The target was a C-type lectin domain-containing protein from ray-finned fish (Actinopteri).

Target sequence: MATFLHSMGTRRCLPWWVPYGHFCYYVYNGVQSFSWPDSRHYCQSFKTELASFHSRAEVEFIRNFNHSRHHNLWIGLTRDNNCEFGWAWTDNTPVGFFNWASGEPNAALHPGEVAEENCVEMYLDGRWNDNKCLDKKGFICRHRQCKGFLNIIIVIF

The binder was a helical minibinder of 81 residues, with this starting sequence: SIEDLVTLIVYIFAVDDNEDVTEDEKAEGKKLLASLVKKYKKGELNEKTFKEFFDAAKKYYTADNVRAARILAEEWLAAQQ

Here is the predicted structure of the unmutated complex.
Amino acid sequence: MATFLHSMGTRRCLPWWVPYGHFCYYVYNGVQSFSWPDSRHYCQSFKTELASFHSRAEVEFIRNFNHSRHHNLWIGLTRDNNCEFGWAWTDNTPVGFFNWASGEPNAALHPGEVAEENCVEMYLDGRWNDNKCLDKKGFICRHRQCKGFLNIIIVIF
Amino acid sequence: SIEDLVTLIVYIFAVDDNEDVTEDEKAEGKKLLASLVKKYKKGELNEKTFKEFFDAAKKYYTADNVRAARILAEEWLAAQQ
């Protein structure tokens, strides 16, 4: 009990998560890799979502915080023909900012393919690419900063 | 740190919403979490004791959350090399 309370006393984010603005981010880029759905399930285990990005500054912070050399990173953008621009964030925040790599997403659908490239990865340089959702990568989770994380841990102990 | 790892694992299971467990099974899951914390305090957490814990956790917690917690432990264990 006391050990966890002491280490959590001034935190705005869970351990291994980093604060930026009003949000906490977790960047996973270890030696393992995950499909987009598995990455999303991982984020949802913390009651969070794959990260949305709404400014260049936000992308640059995350890009510079964790220098992944293993994999590009799944983010929360998916193709959705029913949404304005054809894309939607899994956290339901508005779509307006894009950071596509040069030439993307002009190769989103290949002629004759059954599977679509409906999921979005962030490159090491912070630019985005649409890709096959079953390809395995690292990922980024995000949630809004709230004191509720500390209260949940206190209730258990 | 190992304390950070245990905090994250406890959090994942504390927010788990397994609809297939009874109130008695929820109580047993909480006892299992307490046993993890006891092993942490005794310095007994290692690859074997994590595996035993996660195997037992499958009875009470969702498969997705057990997998997420296992990933955290595997990353921590790899970092100890």

The target's site was rich in aromatic and aliphatic side chains. Binder helix 1 lay against a target loop carrying L14, P15 and W16, and reached F4, M8, F46 and the hydrophobic stretch from F149 to F157. Binder helix 4 met target Y28, Q32, F34, Y42 and S45. Salt bridges tied the binder to target R11, D38 and K47. The structures and binding effects that follow, however plausible, were computed and never measured.

The first mutant carried A68→F in helix 4, where the alanine had rested against target Y42. Introduced into the starting design, it produced a predicted gain in binding and became the running best. The phenylalanine touched both H41 and Y42 of the target, while binder I71 traded target Y42 for Q32. The ring probably covered surface that a methyl group could not reach.

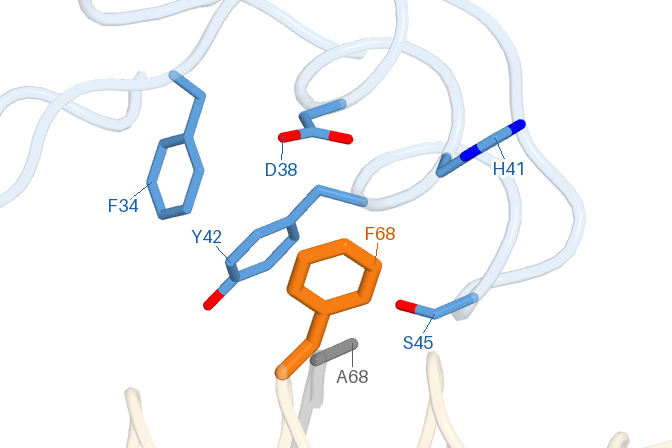
A68→F near target H41, Y42 and S45, with the old side chain gray, the new one orange and target residues blue. These views use one predicted model apiece and draw its polar contacts as dashes; the description keeps to bonds found in a majority of the models.

The mutation L33→F replaced a helix 2 leucine that only grazed target I156. With it, the modelled complex seemed more loosely bound, and the leucine stayed. The ring found no stable partner on the target, and the salt bridge from binder D17 to target K47 disappeared. The added bulk may have disturbed the binder's fit while offering nothing in return.

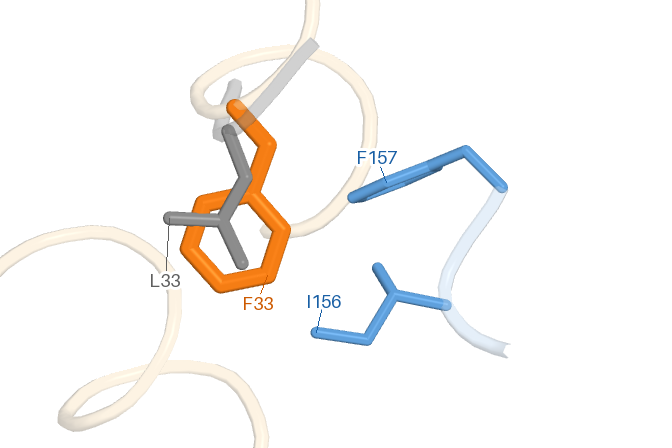
L33→F beside target I156 and F157.

In helix 4, I71→Y altered a residue lying against target Q32 and F34. Predicted binding strength was lower than for the running best, so the mutant was set aside. The tyrosine kept only F34. Elsewhere, hydrogen bonds to target S45 and K47 appeared, and binder F68 moved from target H41 to F46. The larger ring perhaps nudged helix 4 into a less suitable position.

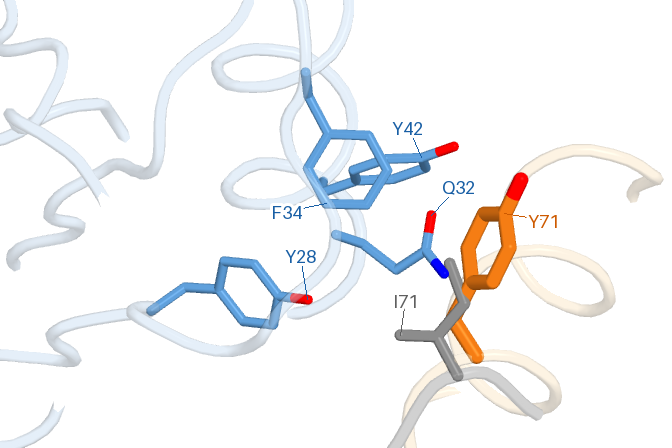
I71→Y among target Y28, Q32, F34 and Y42.

In helix 1, T7→V changed a threonine that touched target M8 and P15. The computed verdict on binding was favorable, and the mutation joined the running best. Valine retained both contacts and added target F4, I153 and F157. The two side chains have nearly the same shape, with a methyl in place of a hydroxyl, so the likely benefit was a better match to nonpolar surroundings.

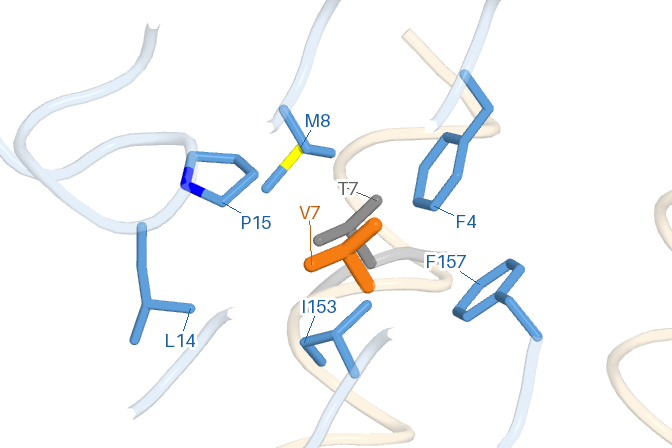
T7→V among target F4, M8, P15, I153 and F157.

The mutation D4→A removed a helix 1 aspartate that formed a salt bridge with target R11 and leaned on P15 and W16. Predicted binding deteriorated sharply, and the aspartate was retained. The mutant could not be placed reliably on the target, leaving no new contacts to interpret. Losing the charge and some packing together plausibly loosened this end of the helix.

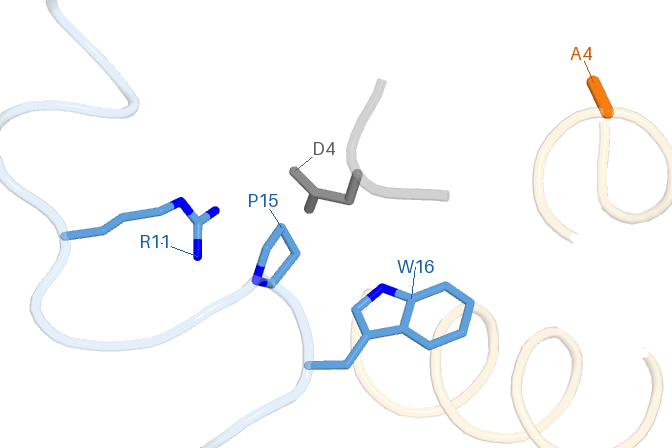
D4→A laid onto the earlier design's pose, with target R11, P15 and W16.

One mutant combined V6→G and L8→G in helix 1 with F68→L in helix 4. On the target, the valine had touched F157, the leucine L14, P15, W16 and F46, and the phenylalanine H41 and Y42. Introduced into the running best, the trio produced a large predicted loss in binding and was dropped. No dependable bound arrangement emerged. Glycine removes packing surface and tends to destabilize helices, which offered a likely explanation, but no single mutation could be blamed.

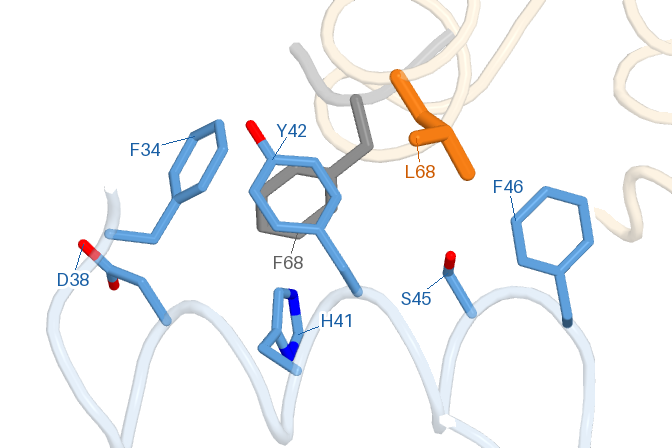
F68→L near target H41, Y42, S45 and F46.

The mutation W76→Y exchanged aromatic residues in helix 4, where the tryptophan lay against target W16. With it, the modelled complex seemed about as tightly bound, and the running best stood. Tyrosine also reached W16, suggesting that the smaller ring sufficed for whatever this contact contributed.

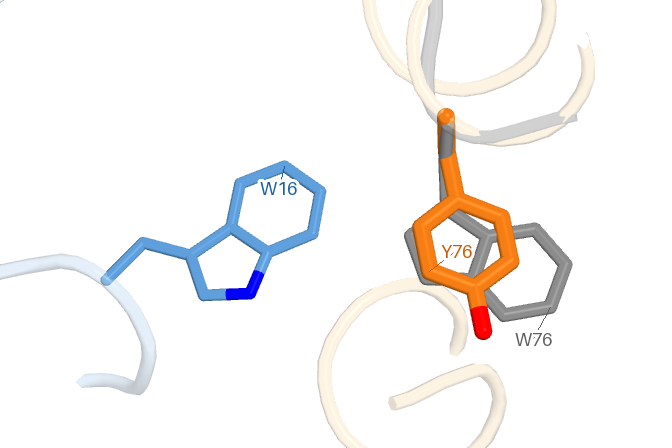
W76→Y beside target W16.

In helix 1, Y11→W enlarged a residue surrounded by target L14, F46, F149, I152 and I153. Computed binding strength fell below that of the running best, which kept its tyrosine. Tryptophan made a hydrogen bond to the backbone of target F46 but lost I153, and binder L8 lost its contact with F46. Although helix 4 also gained hydrogen bonds, these apparently did not make up for a poorer fit in the hydrophobic cluster.

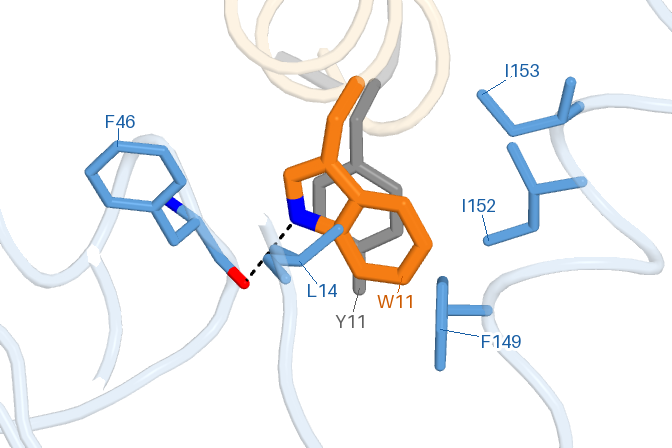
Y11→W among target L14, F46, F149, I152 and I153.

Another mutant joined E3→L and L8→N in helix 1 to E75→D in helix 4. Binder E3 had touched target F4, L8 had met target L14, P15, W16 and F46, and E75 had packed against target Y28 and hydrogen-bonded to it. The predicted verdict was favorable, and all three entered the running best.

Binder L3 now touched target F157, and D75 preserved both interactions with Y28. Binder N8 stayed against target W16 and F46 while hydrogen-bonding to W17 and the backbone of P15. Those bonds may have paid for placing an amide among nonpolar groups, though the gain belonged to the combination. It came despite the loss of binder D4's salt bridge to target R11 and binder W76's contact with target W16.

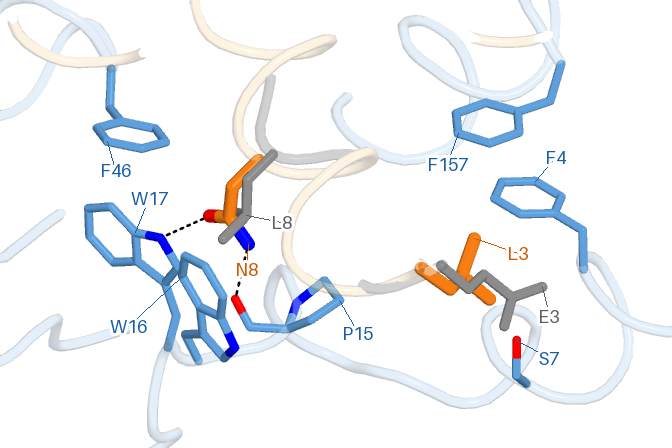
L8→N and E3→L with target F4, P15, W16, W17, F46 and F157.

The mutation L33→A shortened the helix 2 leucine, which by then rested on target I156. Predicted binding remained comparable, and the running best was unchanged. Alanine made no lasting target contact, while binder V15 picked up target F46. Taken with the phenylalanine mutant, this suggested that position 33 contributed little directly and tolerated shrinking better than enlargement.

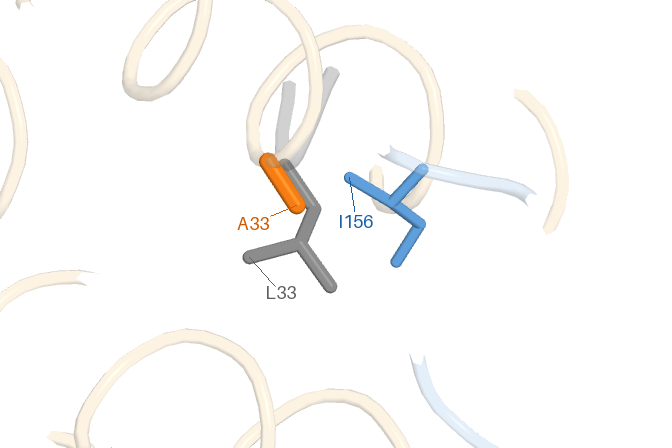
L33→A beside target I156.

In helix 4, L72→F replaced a leucine in contact with target W16 and Y28. Introduced into the running best, it produced a large loss in computed binding and was discarded. The ring touched target W16, Y26, Y42 and F46 but left Y28, while binder L3 and I12 lost target F157 and S45, respectively. Having more neighbors did not mean fitting better: the rigid ring may have wedged among the target's aromatics and displaced helix 1.

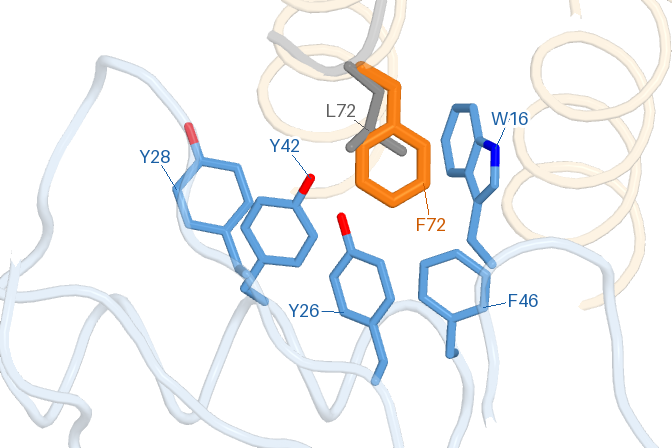
L72→F among target W16, Y26, Y28, Y42 and F46.

The mutation V7→F changed the helix 1 valine, which in this background touched target P15 and F157. With it, the modelled complex seemed more loosely bound, so valine remained. Phenylalanine added target F4, M8 and I153, but binder L3 lost target F157 and binder Y11 lost target F149. The ring probably made room for itself at its neighbors' expense.

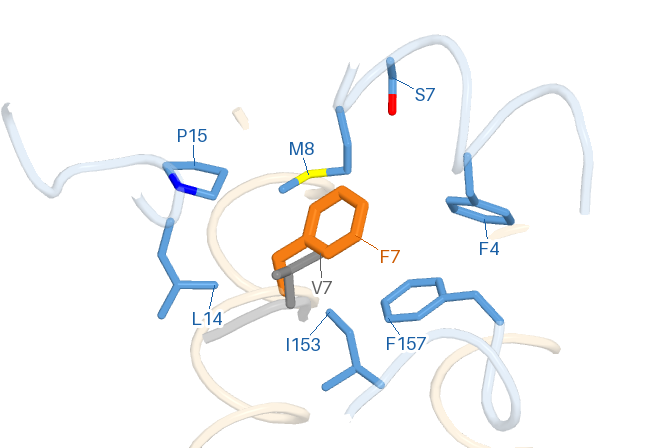
V7→F among target F4, M8, P15, I153 and F157.

At the same position, V7→R put arginine in place of the valine lying against target P15 and F157. Predicted binding strength was far lower than for the running best, and valine again stayed. Arginine touched target M8 and P15, gave up F157, and brought its positive charge close to target R11. Repulsion and the cost of burying a charge were likely causes. Across threonine, valine, phenylalanine and arginine, the position appeared to prefer a compact nonpolar residue.

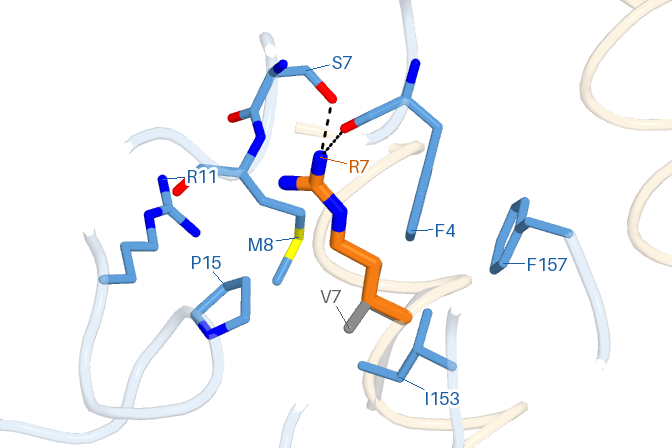
V7→R near target M8, R11, P15 and F157.

In helix 4, D75→R reversed the charge of the residue that lay against target Y28 and hydrogen-bonded to it. The computed verdict was unfavorable, and the aspartate was kept. Arginine left Y28 for target W16. Binder K41 gained a hydrogen bond to the backbone of target F157, but binder L3 and V6 lost F157, and N8 lost W16. A carboxylate, whether from aspartate or glutamate, can accept a hydrogen bond from a tyrosine hydroxyl, and arginine presumably could not fill that role.

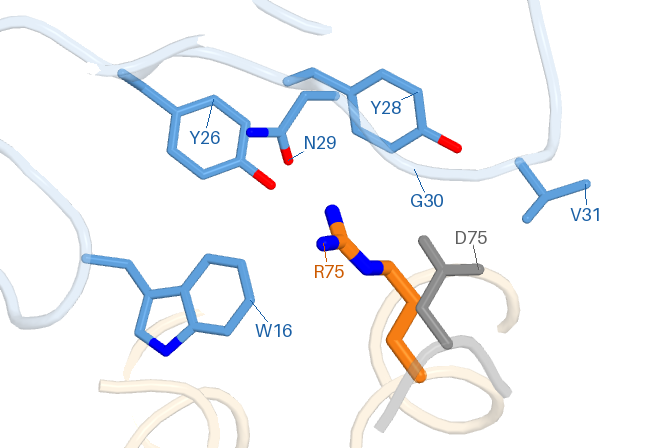
D75→R near target W16, Y26 and Y28.

A helix 1 mutant combined L5→W, I12→L and V15→Q. On the target, the leucine had touched W16, the isoleucine S45 and F46, and the valine K47 and I152. Predicted binding deteriorated, and none was carried forward. Each new side chain kept its predecessor's partners, so the local contacts did not explain the result. Elsewhere, binder D17 lost its salt bridge to target K47, and binder L3 and N8 lost target F157 and F46, respectively, hinting at a shift that could not be traced to one mutation.

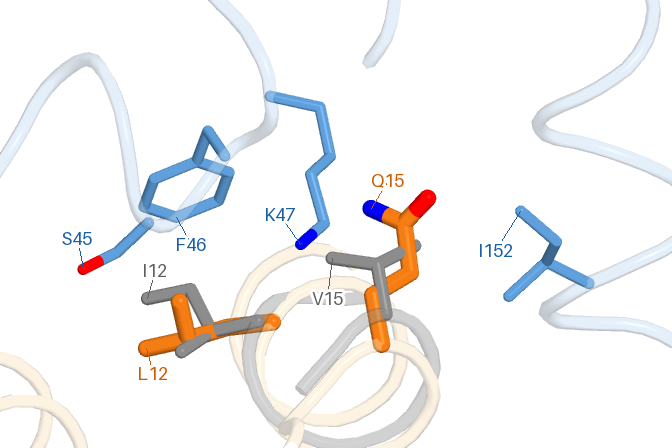
V15→Q and I12→L with target S45, F46, K47 and I152.

The mutation N8→S shortened the helix 1 asparagine, which hydrogen-bonded to target W17 and the P15 backbone and lay against W16 and F46. Introduced into the running best, it produced a predicted loss in binding and was not adopted. Serine only brushed P15, W16 and F46 and made neither hydrogen bond, although binder D4 regained its salt bridge to target R11. Polarity alone seemed insufficient, and the amide's reach probably mattered.

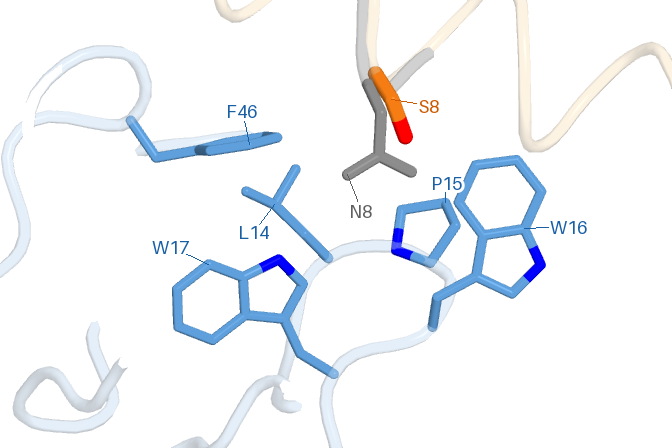
N8→S near target P15, W16, W17 and F46.

The best design overall carried E3→L, T7→V, L8→N, A68→F and E75→D. It was predicted to bind far better than the start, and its interface was modelled with confidence.

Its sequence: SILDLVVNIVYIFAVDDNEDVTEDEKAEGKKLLASLVKKYKKGELNEKTFKEFFDAAKKYYTADNVRFARILAEDWLAAQQ

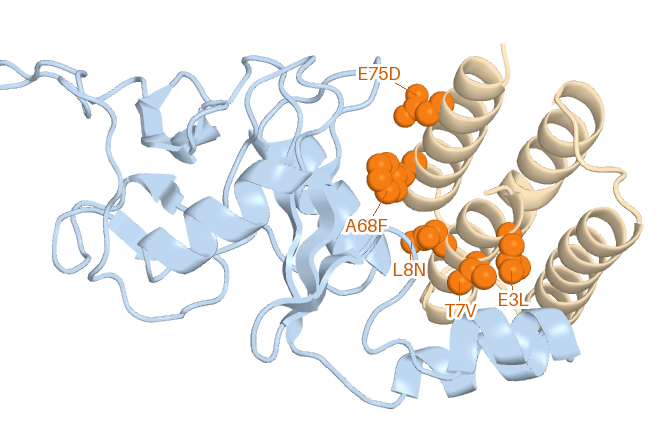
The whole final complex, with the target pale blue, the binder pale orange and side chains that differ from the start as orange spheres.

Against this target, the predictions favored closely fitted nonpolar side chains on helices 1 and 4, supported by well-placed polar groups. On helix 1, that meant a compact valine at position 7 against target P15 and F157, and tyrosine rather than tryptophan at position 11, in the cluster around target F46 and F149. Asparagine at position 8 reached hydrogen-bond partners at target P15 and W17 that serine missed. Aspartate at position 4 was strongly preferred to alanine, although the best design lacked its salt bridge. On helix 4, the predictions favored phenylalanine at position 68 against target Y42, isoleucine at 71, leucine at 72, and a carboxylate at 75 for target Y28. Positions 33 and 76 tolerated smaller residues.

The predictions disfavored arginine at binder positions 7 and 75, the stripping of several packing side chains at once, and added aromatic bulk at positions 7, 11, 33, 71 and especially 72. A new ring improved predicted binding where it replaced an alanine, but not where a larger side chain already occupied the space.